Questions on a Small Helical Binder and a Listeria DUF1433 Protein

The surface to be covered is a patch of strands and loops on a DUF1433 domain-containing protein from Listeria. Greasy side chains, exposed backbone and a few charged groups lie close together there, and the binder, a 63-residue minibinder, lays two helices across them and adds a touch from a third. No laboratory has tested any of this: the structures are computed, and so is every effect on binding.

Target sequence: MKHLENRALFNEQKEKVTLYLKHNIPDFKTVTFTNEEFNPIGISIDGYINTDKNLSFTAGKDVKIFSCSDELDKMFKEPRKGYDEILSGLKSYED

Starting binder sequence: MSKENKELFEEIAEMFAKAQEREQAKYKSPKEVKELRKEILKAFEEFLKENYPELYEEYYINN

The two are predicted to dock like this:
């Protein structure tokens, strides 16, 4: 029971991380998630992009916390948009 | 856990999650953020143990 609930929660969060990466990284191709942790104050999702383990990240719930390697950081377009900002833009266009 | 205790637990957890968000700005690397998260979790557990022992027992002991 708990595994299925956590699995759905992590899948939702992984989709948010993927949207965040796609929006901010022009050369984004793929994401691979390597670790998932759940605790009372939040979640942590780790991974890397483009099959390159040097392009690594760790993200918190709703991508409110996002940290990445220097190599991945250089691939972000500027200015970098947070997930809440991306979501607000998408809702405006959907009207 | 009672509905009131669950709501209180979640409110306290949100306070610590917000504290983590504020402190994250001081750290850039994934390693440093993971260490910060570990410290915030420890502080959350100690806060419950000292100030809300019933919640601490329900979550950490009776689990």
């Amino acid at each position: 029971m708990k595994h299925l609930e956590n699995r759905a929660l992590f899948n939702e969060q992984k989709e948010k991380v993927t949207l965040y990466l796609k929006h901010n990284i022009p050369d984004f191709k793929t994401v691979t998630f390597t670790n998932e942790e759940f605790n009372p104050i939040g979640i942590s999702i780790d991974g890397y992009i483009n099959t390159d383990k040097n392009l690594s990240f760790t993200a918190g719930k709703d991508v409110k916390i996002f940290s990445c390697s220097d190599e991945l950081d250089k691939m972000f377009k500027e200015p970098r948009k947070g997930y809440d900002e991306i979501l607000s833009g998408l809702k405006s266009y959907e009207d | 856990m009672s509905k009131e205790n669950k709501e209180l637990f979640e409110e306290i957890a949100e306070m610590f999650a917000k504290a983590q968000e504020r402190e994250q700005a001081k750290y850039k690397s994934p390693k440093e953020v993971k260490e910060l998260r570990k410290e915030i979790l420890k502080a959350f557990e100690e806060f419950l143990k000292e100030n809300y022992p019933e919640l601490y027992e329900e979550y950490y002991i009776n689990n």

On the target, Pro40 and Ile41 sit in one loop and Lys64 and Ile65 in another. Strand residues around them include Asn39, Gly42, Ser44, Asp46, Thr58, Ser67 and Cys68. In the starting binder, Phe9, Phe16 and Ala17 of helix 1 and Ile40, Leu41 and Phe44 of helix 2 cover the Pro40 and Ile41 loop, helped by Tyr59 of helix 3. Further along helix 1, Gln20, Glu21 and Gln24 reach Ile65. Pro30 and Val33, early in helix 2, cover Thr58 and its neighbors. Each round below edits the working design, which is the best so far.

The first round combines Gln24 to Tyr, Lys34 to Gln and Leu41 to Ala. Gln24 lies against target Ile65, Lys34 forms a salt bridge with target Asp46, and Leu41 covers target Asn39 and Ile41. How do these edits together change affinity for the target?

They probably raise it, and the trio becomes the working design. Tyr24 still rests on Ile65, Gln34 keeps a hydrogen bond to Asp46 in place of the salt bridge, and Ala41 makes only slight contact with Asn39 and Ile41. An aromatic ring may suit greasy Ile65 better than an amide does, but the round cannot say which edit helps.

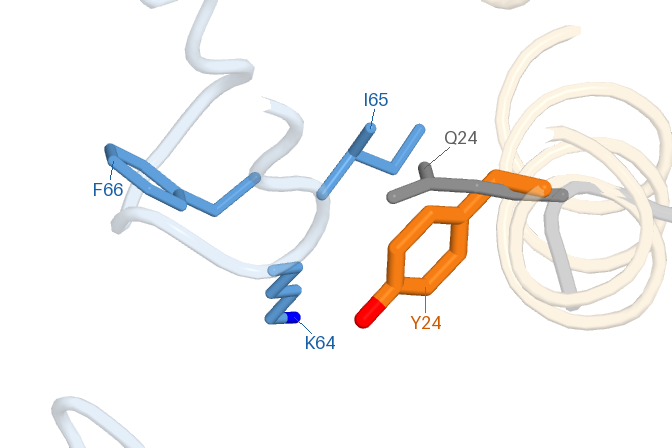
Gln24 to Tyr beside target residues Lys64, Ile65 and Phe66, with the old side chain in gray, the new one in orange and the target's residues in blue. Each close-up shows one of several predicted models, with close polar atoms joined by dashes; only those that persist from model to model count as bonds in the text.

Now take Phe16 to His, Ala17 to Ser and Ser29 to Ala. Phe16 and Ala17 both sit against target Ile41, while Ser29, in the loop between the helices, uses its backbone to hydrogen-bond target Ser67. Suppose all three edits were present. Would this binder become a poorer binder of the target?

Yes, a much poorer one, by prediction, so the working design stays as it is. The model cannot place this variant on the target with confidence, which leaves no new contacts to interpret. Swapping greasy Phe16 for the more polar His may weaken the cover over Ile41, though the blame cannot be divided among the three.

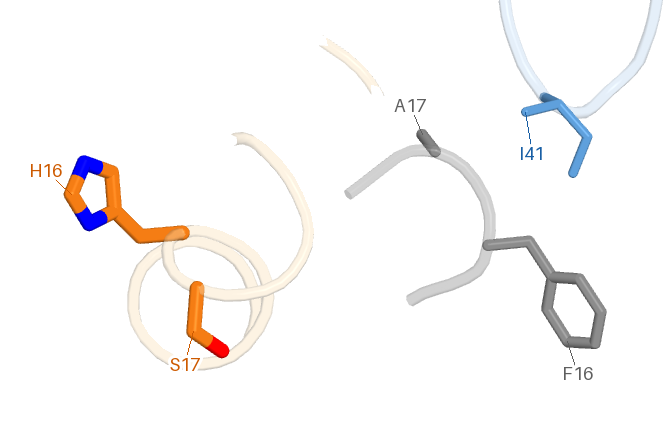
Phe16 to His and Ala17 to Ser near target Ile41, with the variant laid onto the earlier design's pose.

The next edit is Arg37 to Tyr, in the middle of helix 2. In the working design Arg37 hydrogen-bonds target Ser44 and Thr58 and lies against Ser44. What is the expected binding outcome?

Probably improved binding, and Tyr37 is carried forward. Its side chain hydrogen-bonds the backbone of target Asn39 and Gly42, and it also covers Ile41, Gly42, Ile43 and Ser44. Because this edit stands alone, the predicted gain belongs to it. A likely reason is that tyrosine pairs a broad ring with a polar hydroxyl, which suits a stretch offering both greasy surface and open backbone.

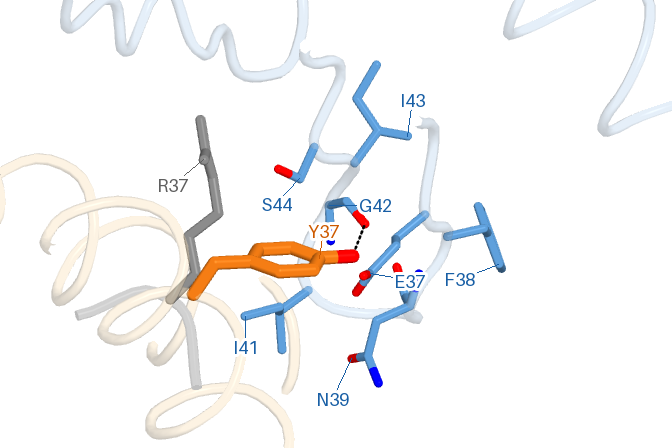
Arg37 to Tyr among target residues Glu37, Phe38, Asn39, Ile41, Gly42, Ile43 and Ser44.

Three residues of helix 2 change next: Pro30 to Glu, Ile40 to Trp and Phe44 to Leu. Pro30 covers target Phe57, Thr58 and Cys68, Ile40 covers Ile41, and Phe44 covers Pro40 and Ile41. Give a call on the set: keep, cut, or indifferent?

Cut; binding is predicted to worsen badly, and the working design is unchanged. No reliable docked arrangement emerges, so the contacts are silent. Glu30 would put a charge where a compact, greasy residue sat, and that may be part of the trouble, but the other two edits could matter as much.

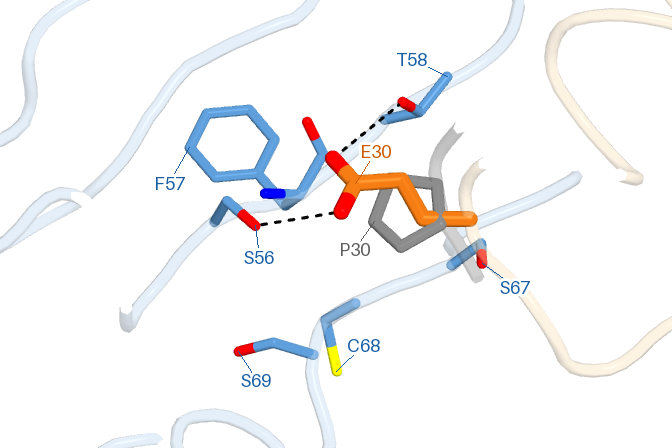
Pro30 to Glu near target residues Ser56, Phe57, Thr58, Ser67, Cys68 and Ser69.

Consider Tyr24 to Trp, Ser29 to Asp and Ala41 to Ile. Tyr24 rests on target Ile65, the backbone of Ser29 hydrogen-bonds Ser67, and Ala41 touches Asn39 and Ile41. Will the target be bound less tightly after these edits?

Yes, far less tightly, according to the model, and the working design holds. Trp24 actually spreads over more of the target, covering Thr58, Ala59, Gly60 and Ile65 and hydrogen-bonding Ser67. Ile41 of the binder keeps the contacts of Ala41. However, Asp29 has no lasting contact, and Phe16, Gln20 and Pro30 each lose a partner. The bulkier side chains may push their neighbors out of place, though which edit is responsible stays open.

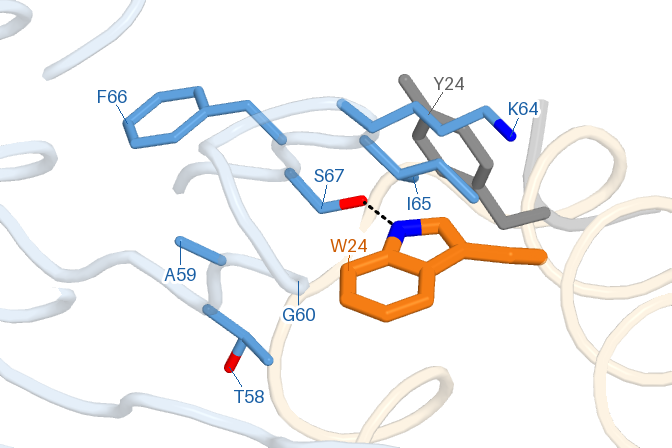
Tyr24 to Trp near target residues Thr58, Ala59, Gly60, Lys64, Ile65, Phe66 and Ser67.

Here Pro30 to Lys is made alone. Pro30 opens helix 2 and covers target Phe57, Thr58 and Cys68. State how the substitution alters the interaction between the binder and the target.

The interaction is strongly diminished, by prediction, so Pro30 stays. The contacts do not explain this well. Lys30 still covers those three residues, adds Ser56, and gains a backbone hydrogen bond to Ser67, while binder Glu21 lets go of Ile65 and Gln34 no longer lies against Asp46. One possible cost is trading a rigid, uncharged residue for a flexible, charged one.

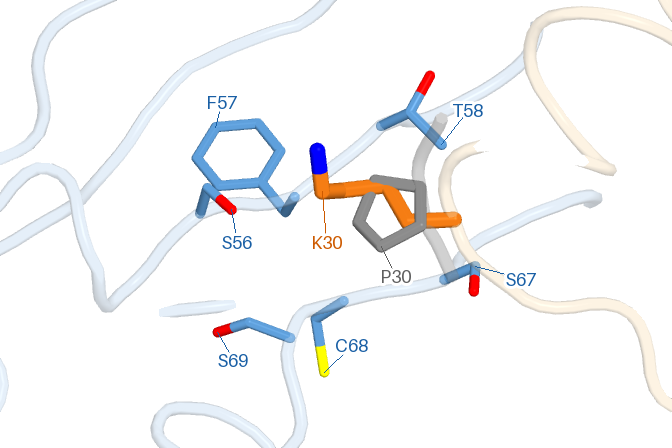
Pro30 to Lys near target residues Ser56, Phe57, Thr58, Ser67, Cys68 and Ser69.

Asn63 is the last residue of the binder and has no lasting contact with the target. How does Asn63 to Gln change affinity?

It probably leaves it unchanged, and the working design is kept. Gln63 only grazes target Met1. The two side chains are both uncharged amides, and at the edge of the interface one extra carbon seems to matter little.

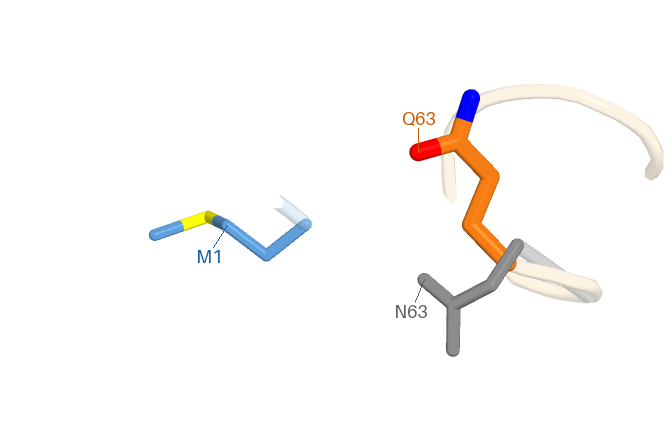
Asn63 to Gln near target Met1.

Phe9, near the start of helix 1, lies on target Pro40. Suppose Phe9 to Ser were present. Would this binder become a poorer binder of the target?

Yes, a far poorer one in the model's estimate, and Phe9 remains. The variant has no trustworthy pose from which to read contacts. Serine is small and polar, so it probably cannot replace the greasy cover that the ring gives Pro40.

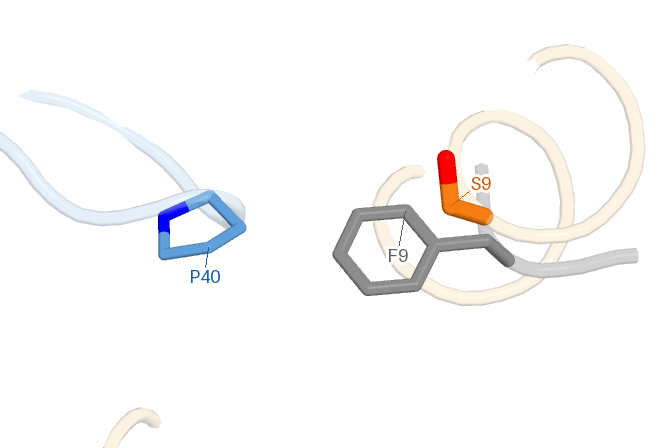
Phe9 to Ser near target Pro40.

The same position can be given a charge instead. Phe9 to Glu again removes the ring that rests on target Pro40. What is the expected binding outcome?

Probably severely diminished binding, and the working design does not move. Once more the model settles on no convincing pose. Glutamate is longer than serine but negatively charged, and a charge is likely a poor partner for Pro40.

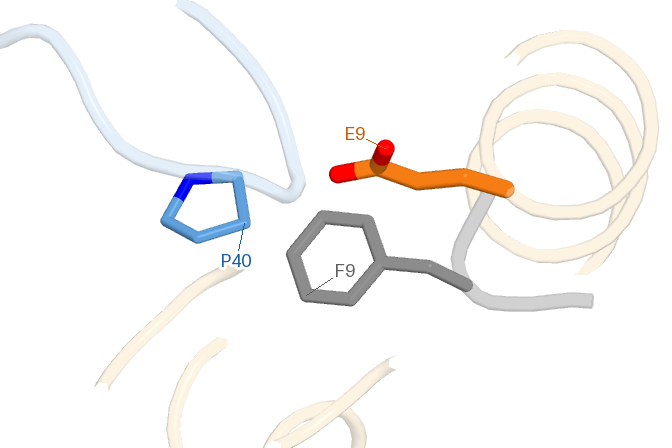
Phe9 to Glu near target Pro40.

Next come Glu21 to Gln, Lys28 to Tyr and Tyr59 to Glu. Glu21 lies along target Lys64 and Ile65, Lys28 only brushes Cys68, and Tyr59 of helix 3 covers Pro40. Give me a call on the three: keep, cut, or indifferent?

Cut; binding is expected to worsen greatly, and none of the three is adopted. The prediction offers no dependable contacts. Glu59 would exchange an aromatic ring over Pro40 for a charge, which may hurt, but neither it nor its companions are tested alone.

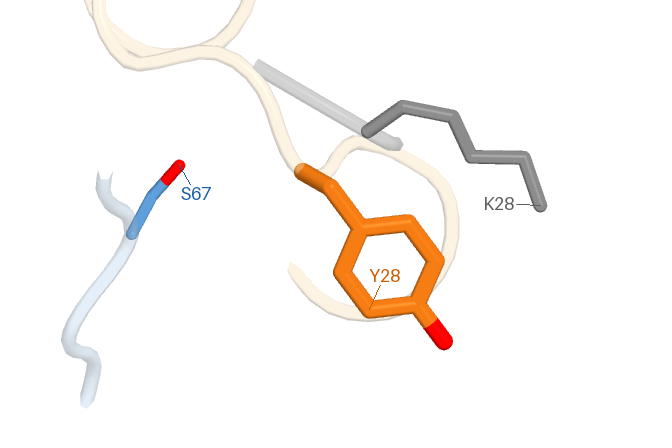
Lys28 to Tyr near target Ser67.

This round joins Ala17 to Val, Ser29 to Glu and Tyr59 to Phe. Ala17 sits against target Ile41, the backbone of Ser29 hydrogen-bonds Ser67, and Tyr59 covers Pro40. Will the target be bound less tightly?

Yes, much less tightly, the model predicts, and the working design carries on unedited. The binder is not placed with any certainty. Ser29 to Glu brings both bulk and charge to a close loop contact, a plausible problem, yet the result belongs to the whole set.

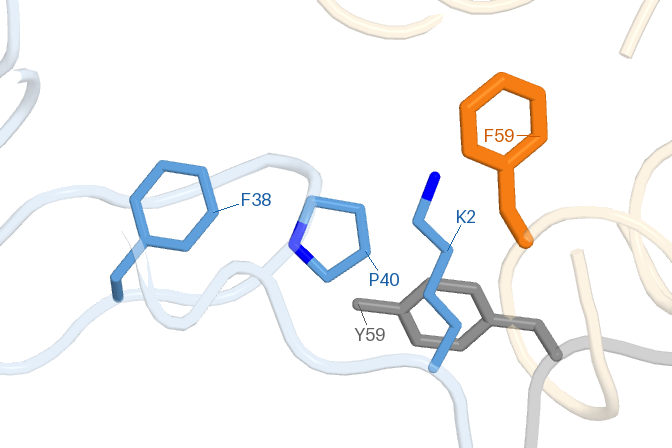
Tyr59 to Phe near target residues Lys2, Phe38 and Pro40.

Val33 of helix 2 covers target Thr58 and Ser67. State how Val33 to Ile, made alone, alters the interaction between the binder and the target.

The interaction is predicted to be greatly diminished, so Val33 stays. Contacts alone would not forecast that: Ile33 still covers Thr58 and Ser67, and Lys28 and Gln34 gain hydrogen bonds to Ser67 and Thr58, although Pro30 loses its hold on Thr58. Perhaps the added carbon is slightly too large for a snug spot.

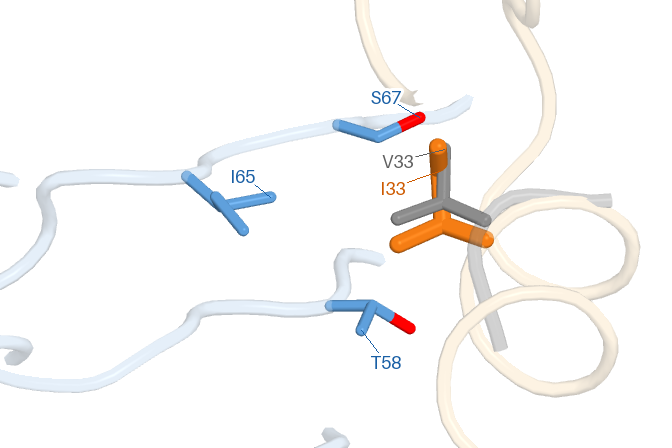
Val33 to Ile near target residues Thr58, Ile65 and Ser67.

How does Tyr24 to Glu, as a single edit, change affinity for the target? Tyr24 rests its ring on target Ile65.

It probably lowers it by a wide margin, and Tyr24 is retained. The model commits to no placement for Glu24. The likely cost is losing the ring and setting a charge beside greasy Ile65.

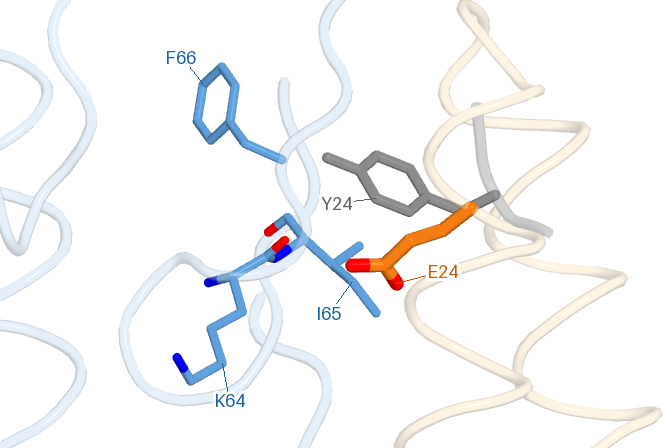
Tyr24 to Glu near target residues Lys64, Ile65 and Phe66, with the variant laid onto the earlier design's pose.

Gln20 lies one helical turn before Tyr24 and also touches target Ile65. Suppose Gln20 to Tyr were present. Would this binder become a poorer binder?

No, a better one, by prediction, and Tyr20 joins the working design. It keeps the contact with Ile65, while Ala41 drops its contact with target Ile41. The edit is alone, so the predicted gain is its own, and the larger aromatic surface against Ile65 is the likely source.

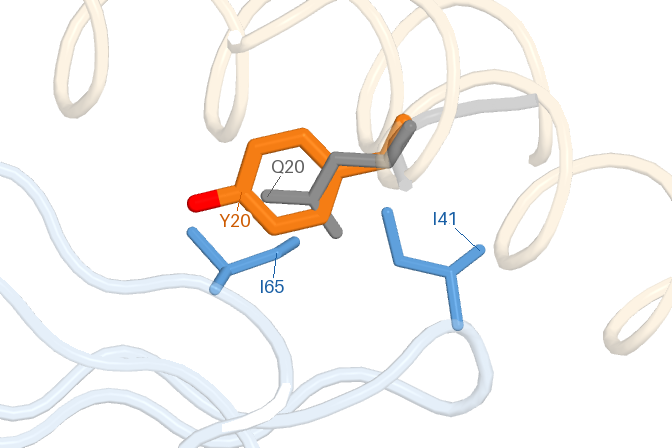
Gln20 to Tyr near target residues Ile41 and Ile65.

Ala17 to Ser, Tyr60 to Leu and Asn63 to Gln come together next. Ala17 sits against target Ile41, Tyr60 grazes Asn39 and Pro40, and Asn63 has no lasting contact. What is the expected binding outcome?

Probably improved binding, and all three enter the working design. The Ser17 side chain hydrogen-bonds the backbone of Ile41 while still lying against that residue. Leu60 has no steady contact and Gln63 barely reaches Lys2. Elsewhere, Ala41 regains Ile41 and Glu45 hydrogen-bonds Asn39. The small, polar serine may suit this close spot, but Tyr60 to Leu is never separated from it.

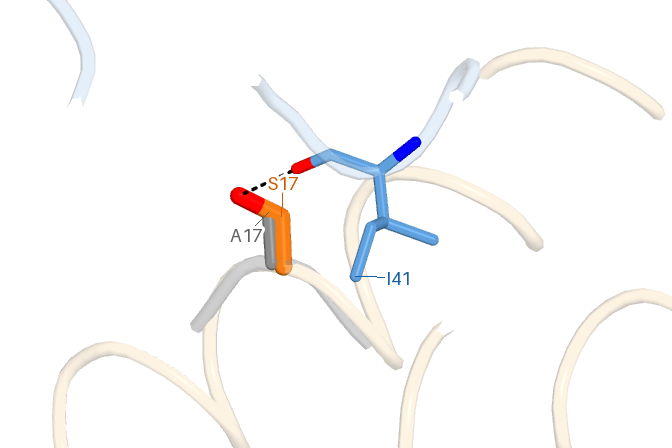
Ala17 to Ser near target Ile41.

Consider Tyr24 to Phe, Phe44 to Val and Tyr59 to Phe. Tyr24 covers target Ile65, Phe44 covers Pro40 and Ile41, and Tyr59 covers Pro40. Give me a call: keep, cut, or indifferent?

Cut; binding is predicted to worsen markedly, and the working design stands. No firm pose is available to show why. Val44 would be a smaller cover for Pro40 and Ile41, which may contribute, but the two lost tyrosine hydroxyls cannot be ruled out.

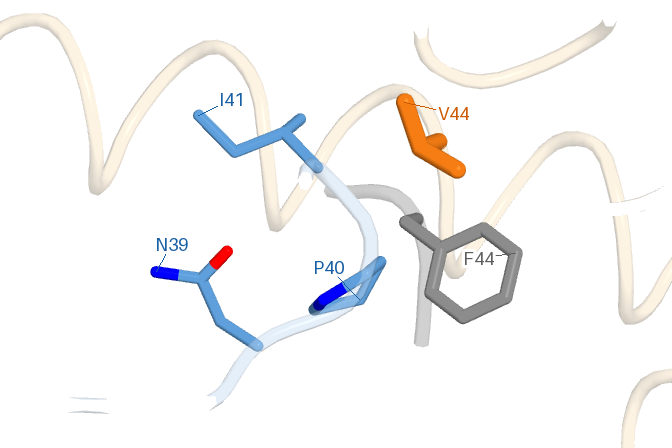
Phe44 to Val near target residues Asn39, Pro40 and Ile41.

The best design overall is therefore the one that carries Ser17, Tyr20, Tyr24, Gln34, Tyr37, Ala41, Leu60 and Gln63, and it is predicted to bind far better than the start.

Final binder sequence: MSKENKELFEEIAEMFSKAYEREYAKYKSPKEVQELYKEIAKAFEEFLKENYPELYEEYLINQ

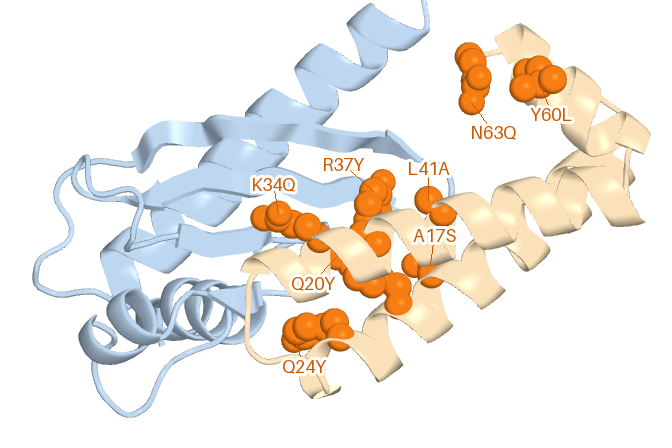
The whole final complex, with the target in pale blue, the binder in pale orange and the side chains that differ from the start as orange spheres.

What does this target want from a binder? The predictions favor greasy, aromatic cover over target Pro40 and Ile41. Phe9 is the clearest case, since both a small polar residue and a charged one are predicted to fail there alone. Phe16, Ile40, Phe44 and Tyr59 appear to serve the same surface, but they change only in company, so their separate worth is uncertain. Over target Ile65, tyrosine is favored at binder position 20, and at position 24 it is clearly preferred to glutamate; Trp and Phe at 24 fare badly only within groups. At position 37, tyrosine suits a stretch of mixed greasy surface and exposed backbone.

Where helix 2 meets Thr58 and its neighbors, the predictions favor leaving Pro30 and Val33 alone, even though Lys30 and Ile33 keep most contacts. Ser29 is best left in place too, with the caution that its edits always come with others. Small residues at 17 and 41, and Gln34 facing Asp46, belong to favored combinations without being proven singly. The things to avoid are charge over Pro40 or Ile65, and the assumption that a variant with more contacts will also be predicted to bind better.